Changing a minibinder against TsaE, round by round

The starting design was a helical minibinder of 68 residues, set against TsaE, a tRNA threonylcarbamoyladenosine biosynthesis protein from Acidobacteriota. All structures and binding effects here were predicted from computer-generated interfaces, not measured.

Target: MHLRMHLGNLATENNCLTMEKEFLCPSPEETAELASKFGKFLSAGDVVLFTGDLGAGKTLFVKGIARALGVSEEDVSSPSFSLVNRYSTDNLDLFHIDLWRLSPNADFDLEIGLGEILEAENAVVLIEWAERLGLYPVSGRVFYIQIKGEGNDPRQIRIISHREEGAQILKEIVE

Starting design: MPTEEQVERILEKVAEGKGVTVEELRERVEEIDKDEGARDGLEDFVMIEAIEEDNVELADEVYRRIKR

The predicted pose of the binder on its target:
Amino acid sequence: MHLRMHLGNLATENNCLTMEKEFLCPSPEETAELASKFGKFLSAGDVVLFTGDLGAGKTLFVKGIARALGVSEEDVSSPSFSLVNRYSTDNLDLFHIDLWRLSPNADFDLEIGLGEILEAENAVVLIEWAERLGLYPVSGRVFYIQIKGEGNDPRQIRIISHREEGAQILKEIVE
Amino acid sequence: MPTEEQVERILEKVAEGKGVTVEELRERVEEIDKDEGARDGLEDFVMIEAIEEDNVELADEVYRRIKR
């Protein structure tokens, strides 16, 4: 059993368990490939919270995850109007949620049934515009992904785990 | 190293999200700590704010202050 109470990758001696990895992706293809490598480590109960400006590549990253989980990338589109898209595989459901059109004050249980989605037994949940969640509770193994960059510029991608169960995965992604 | 100003800024955003003052938030921290859902939501909110500040150490410092 790995001891995670000591220092993650953060430069503090406190009980910090946060670990982060930073990646530079010069092209959309490299962004999707990173996403696919990350996605292979996801399992039921995992939630991925995306932040980043419009056009940064959040949906492209989602497509790479979907590919790793057995969903055709061509079937994945931004759920900006539907708010929630669900994709079923033999092993799990993939929920792709985009909160762009909802305010932070929205009743997510009423608007999209978010509580039921997060409690689904065999689901991986991907949430774009996660800053719109505000204080809405998300339990389980949570990863945070920030994507920065625009146009044809490289993308700076940070993958962060705060909770102990995810930290080991971050150590393995580079391999 | 997180500064007091950075930590206080995140605390103010949490208090605003809950509709209270920072002082009221500190008085209610024991309630929040007992409610697993409220803690999870608070932790995720604080982490997202720390990421936006480009200093994930802020999250751990805010967590420590909330847990007192």

The binder's third helix lay across target strands bearing Y144, Q146 and I160 and reached the loop from G134 to S139, with the first and fourth helices touching on either side. Each round altered the best design so far, called the template.

Round 1 combined G17→I and M47→L. Binder G17 had grazed target L135, while M47 had packed on target T18, Y144 and H162. The pair was flagged as probably binding far more loosely than the template, and no reliable pose emerged. Isoleucine may have crowded the first helix, or branched leucine may have fitted worse than flexible methionine.

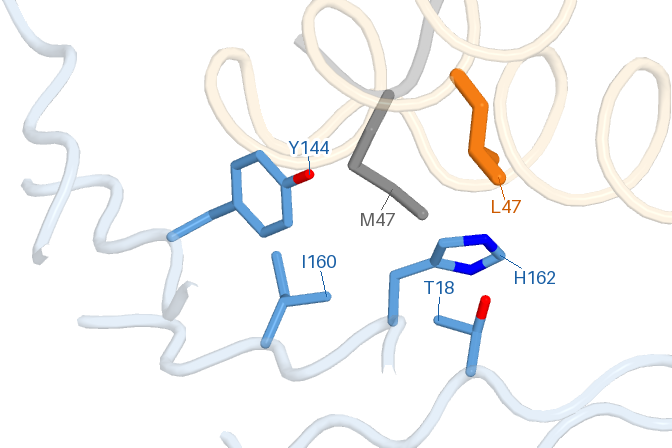
M47→L laid onto the earlier pose, with the old side chain gray, the new one orange, and target T18, Y144, I160 and H162 blue. Here and below, any dashes link polar atoms that lie close in one sampled model; a bond that most other predictions lack is treated as absent in the text.

Round 2 made G37→L, where the glycine had brushed target P137, and V56→D, where the valine had rested on target T18 and I160. One would expect this variant to bind far more weakly. It could not be placed with confidence. A charge against greasy I160 was a plausible cost, though the leucine could also have contributed.

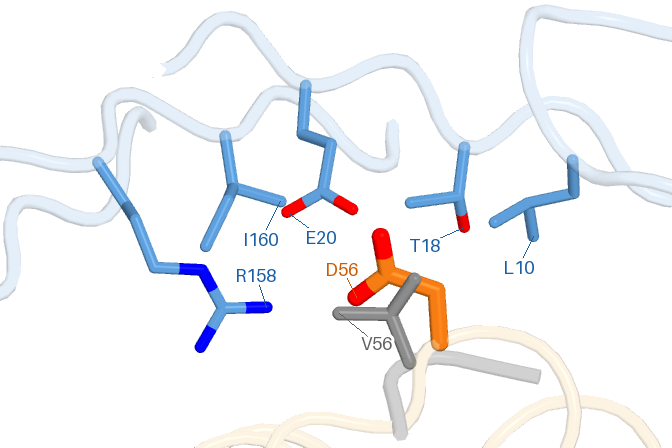
V56→D laid onto the earlier pose, near target T18, E20, R158 and I160.

Round 3 introduced G17→A and L42→Y, at positions that had only skimmed target L135. With these changes, predicted affinity fell sharply, and the binding geometry was uncertain. Both replacements of G17 had now fared poorly, hinting at a cramped spot, but neither was tested alone.

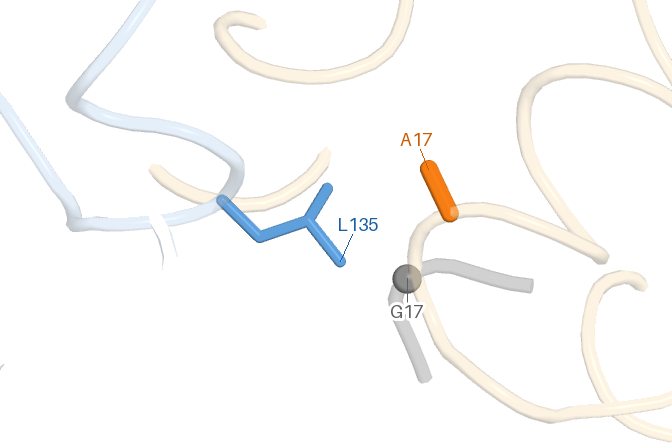
G17→A laid onto the earlier pose, beside target L135.

Round 4 paired I48→M with E57→N. Binder I48 had packed on target A130, E131 and Y144, whereas E57 had no steady partner. When binding was assessed, the variant was predicted to hold less strongly than the template. No dependable pose was found. Compact isoleucine may have filled its site better than methionine, although the changes were not separated.

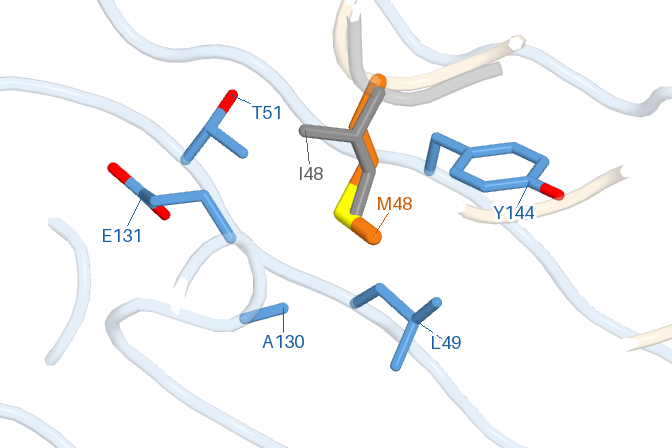
I48→M among target L49, T51, A130, E131 and Y144.

Round 5 tried I48→Y and V56→W, replacing the side chains that lay on target A130, E131 and Y144 and on target T18 and I160, respectively. This variant probably bound much less strongly, and its placement was unresolved. Large rings may have overfilled sites suited to smaller aliphatic groups.

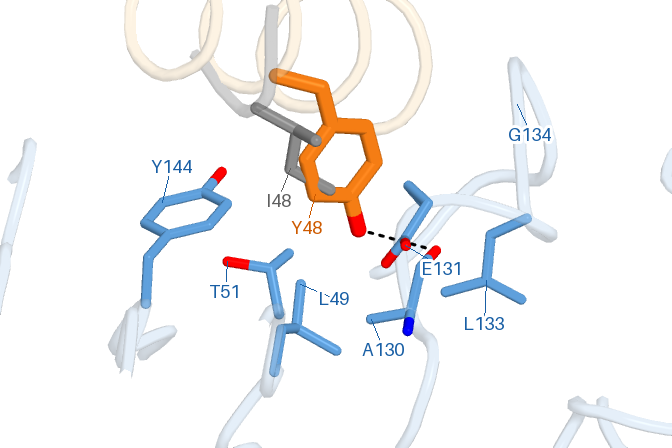
I48→Y near target A130, E131, G134 and Y144.

Round 6 made I51→V and E52→S. Binder I51 had packed on target Y144, Q146 and I160, and E52 had sat near the like charge of target E131. The predicted outcome was essentially no change, so the template stayed. V51 lost Y144 but kept the other two and made a backbone hydrogen bond to Q146, which S52 grazed. Relief of repulsion may have offset the reduced packing.

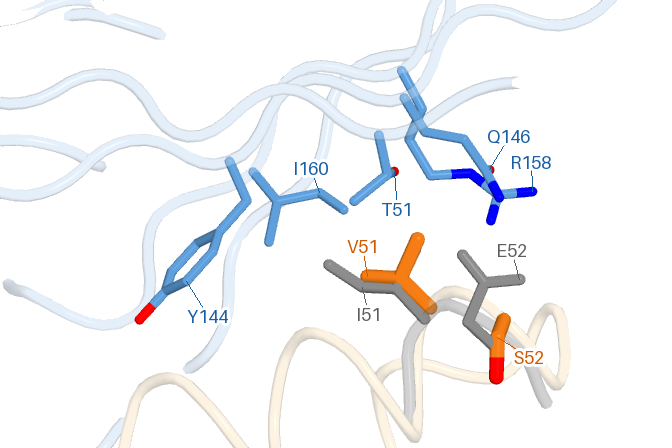
I51→V and E52→S near target T51, Y144, Q146 and I160.

Round 7 brought G37→K and E43→K. Binder G37 had lightly touched target P137, as E43 had target Y144, H162 and R163. The pair was flagged as probably tighter and became the new template. K37 packed on P137, as binder D40 now did too, while K43 only brushed Y144 and H162. Lysine's long hydrocarbon stem may have suited the proline ring, and added positive charge may have helped an acidic binder meet an acidic target. Neither change could be credited alone.

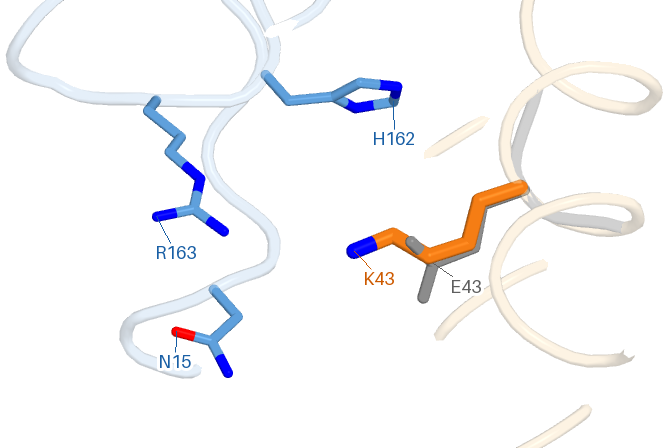
E43→K near target N15, H162 and R163.

Round 8 tested R64→Y alone. The arginine had touched target N14 in the starting design but had no lasting contact in this template. One would expect the variant to bind far more weakly. No trustworthy pose remained, and the contacts did not explain the loss.

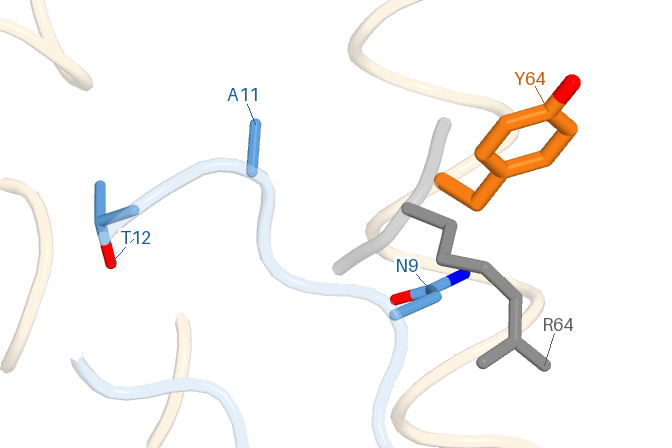
R64→Y near target N9, A11 and T12.

Round 9 combined G41→A and Y63→L. Binder G41 had skimmed the target loop from G134 to P137, and Y63 had leaned on target H162. Through these changes, predicted affinity held about steady, and the template was kept. A41 packed on L135 and P137, while L63 only grazed H162. Binder D44 gained a salt bridge to target R163 but left L49, and binder D40 left P137. Gains and losses may have cancelled.

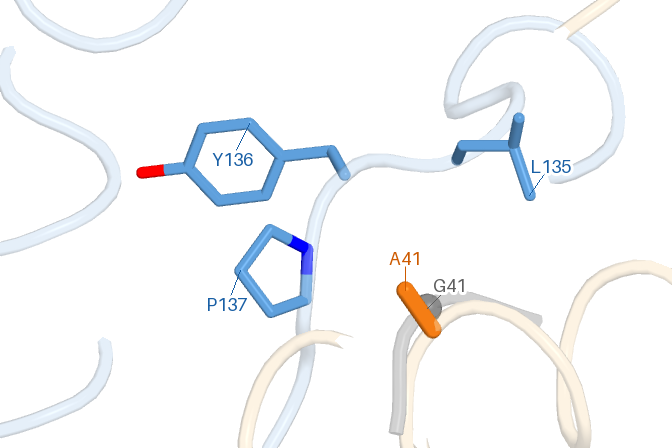
G41→A beside target L135, Y136 and P137.

Round 10 made K18→A, shortening a binder side chain that only brushed target L135 in the template. On assessment, the variant was predicted to bind less strongly. A18 still brushed L135, while binder D40 and D44 lost their packing on target P137 and L49. Those contacts had also vanished in round 9 without a net penalty, so the cause was unclear.

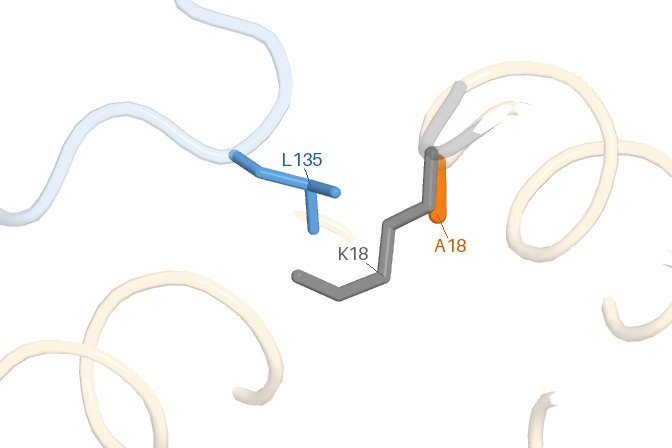
K18→A beside target L135.

Round 11 introduced K37→Y and I51→L. The lysine had rested on target P137, and the isoleucine on target Y144, Q146 and I160. The variant probably bound much less strongly, and the prediction settled on no clear arrangement. Since valine had been tolerated at binder position 51, branching near the backbone may have mattered there, but losing the lysine was an equally possible cause.

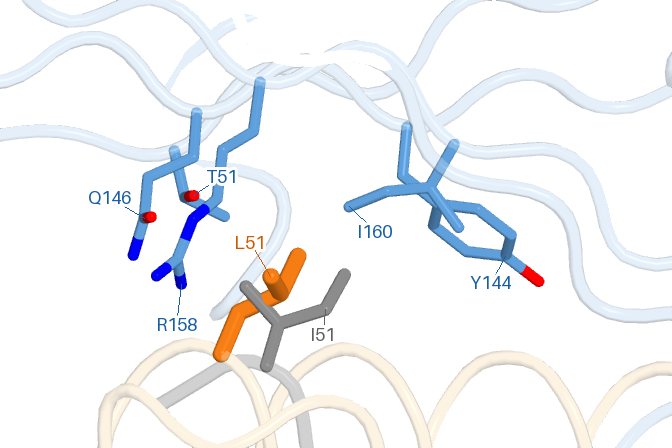
I51→L among target T51, Y144, Q146, R158 and I160.

Round 12 changed only D44→N. The aspartate had packed on target L49 and Y144 and hydrogen-bonded to Y144. The predicted outcome was an improvement, and N44 was carried forward. The pose shifted: N44 kept the bond to Y144 and added one to the backbone of target V138, while binder D40 packed on target S139. An amide can donate hydrogen bonds, which a charged carboxylate cannot, and is less costly to bury. Either could account for the gain.

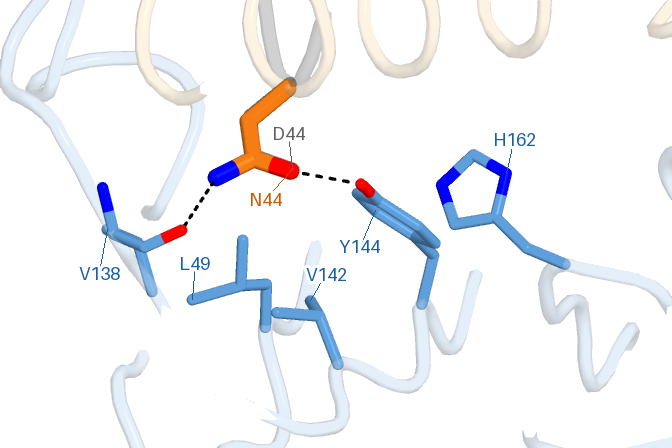
D44→N among target L49, V138, V142 and Y144.

Round 13 paired K43→P with E57→D. In this template, K43 lay against target H162 and E57 against target H6. The pair was flagged as probably far looser. P43 merely grazed target Y144, and D57 hydrogen-bonded to H6. As the pose moved, binder N44 gained target L49, but binder K37 and D40 lost target P137, and D40 also lost S139. Proline, which lacks a backbone NH, may have distorted the main binding helix.

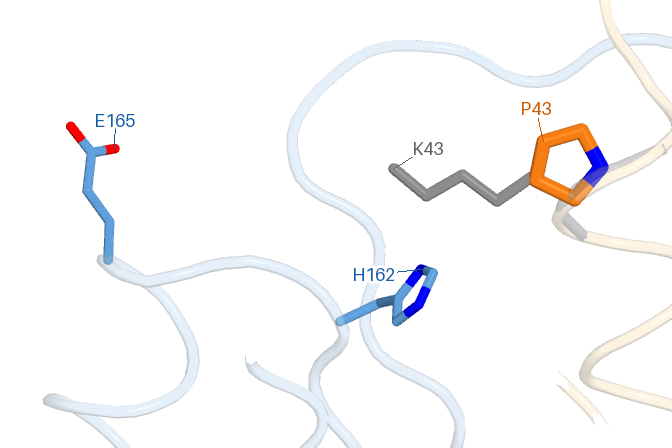
K43→P near target H162 and E165.

Round 14 made E52→L and K67→R. Binder E52 still sat near target E131, and K67 had no steady contact. One would expect this variant to bind more tightly, and it became the template. In a shifted pose, L52 packed on target T51, binder D54 hydrogen-bonded to target Q146, and binder V56 packed on target T18. R67 found no regular partner. Trading repulsion for nonpolar packing, which serine had not supplied, was the likelier explanation, though the leucine was never tested alone.

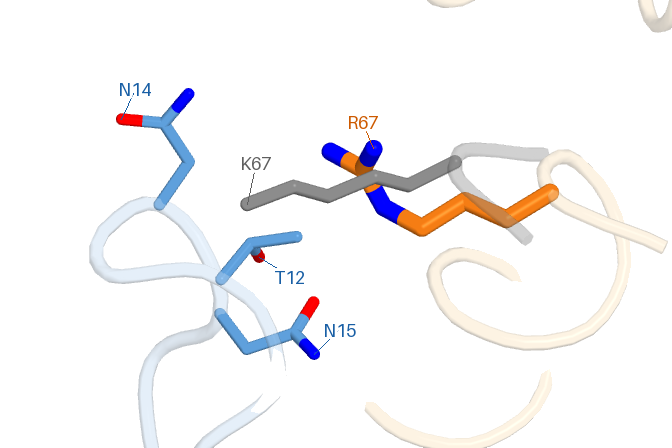
K67→R near target T12, N14 and N15.

Round 15 combined K43→L and M47→I. Binder K43 had packed on target H162, and M47 on target T18, Y144 and I160. These changes left predicted affinity about level, and neither was kept. L43 retained H162 and reached target L17, as did binder Y63, and binder D40 hydrogen-bonded to target S139. However, I47 lost I160 and binder V56 lost target E20, so packing seemed to have been exchanged rather than added.

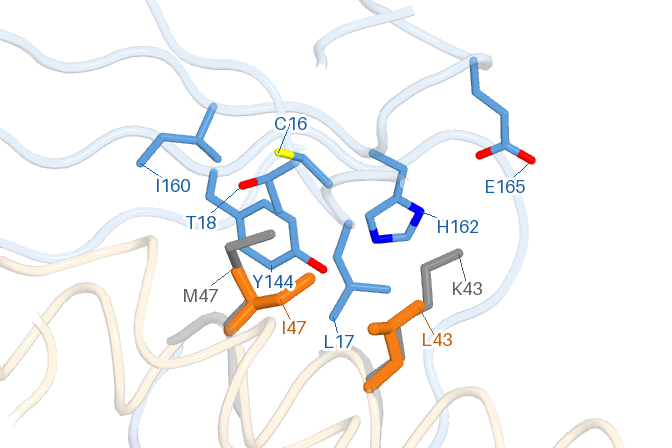
M47→I and K43→L near target L17, T18, Y144, I160 and H162.

The best design overall was that of round 14, carrying G37→K, E43→K, D44→N, E52→L and K67→R. It had a confidently modelled interface and was predicted to bind far better than the starting design.

Final design: MPTEEQVERILEKVAEGKGVTVEELRERVEEIDKDEKARDGLKNFVMIEAILEDNVELADEVYRRIRR

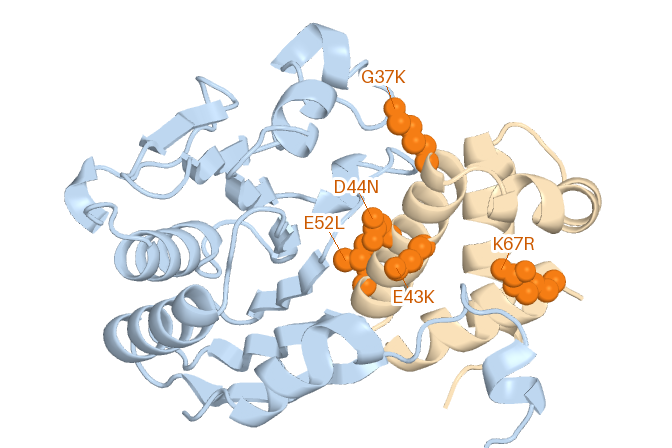
The final complex, with the target pale blue, the binder pale orange, and side chains differing from the start as orange spheres.

The predictions favored a binder whose third helix laid moderately sized nonpolar side chains around target Y144 and I160: methionine at 47 and isoleucine at 48 and 51, supported by V56 from the next helix. Isoleucine at 47 and valine at 51 were tolerated in paired changes. Binder F45 covered target G134 and L135, and binder K37 and D40 lay on target P137.

The clearest single preference was for a neutral amide at binder position 44, bonding to target Y144 and the V138 backbone. As parts of pairs, lysines at 37 and 43 and leucine in place of the acid at 52 were also favored. Binder D54, never varied, formed salt bridges with target K148 and R158.

The predictions disfavored variants with large rings at binder positions 37, 48 or 56, an acid at 56, proline within the third helix, or a larger residue at 17, though all of these came with a second change. K18→A and R64→Y each lowered predicted binding alone, so even residues with little visible contact could not be assumed free to change.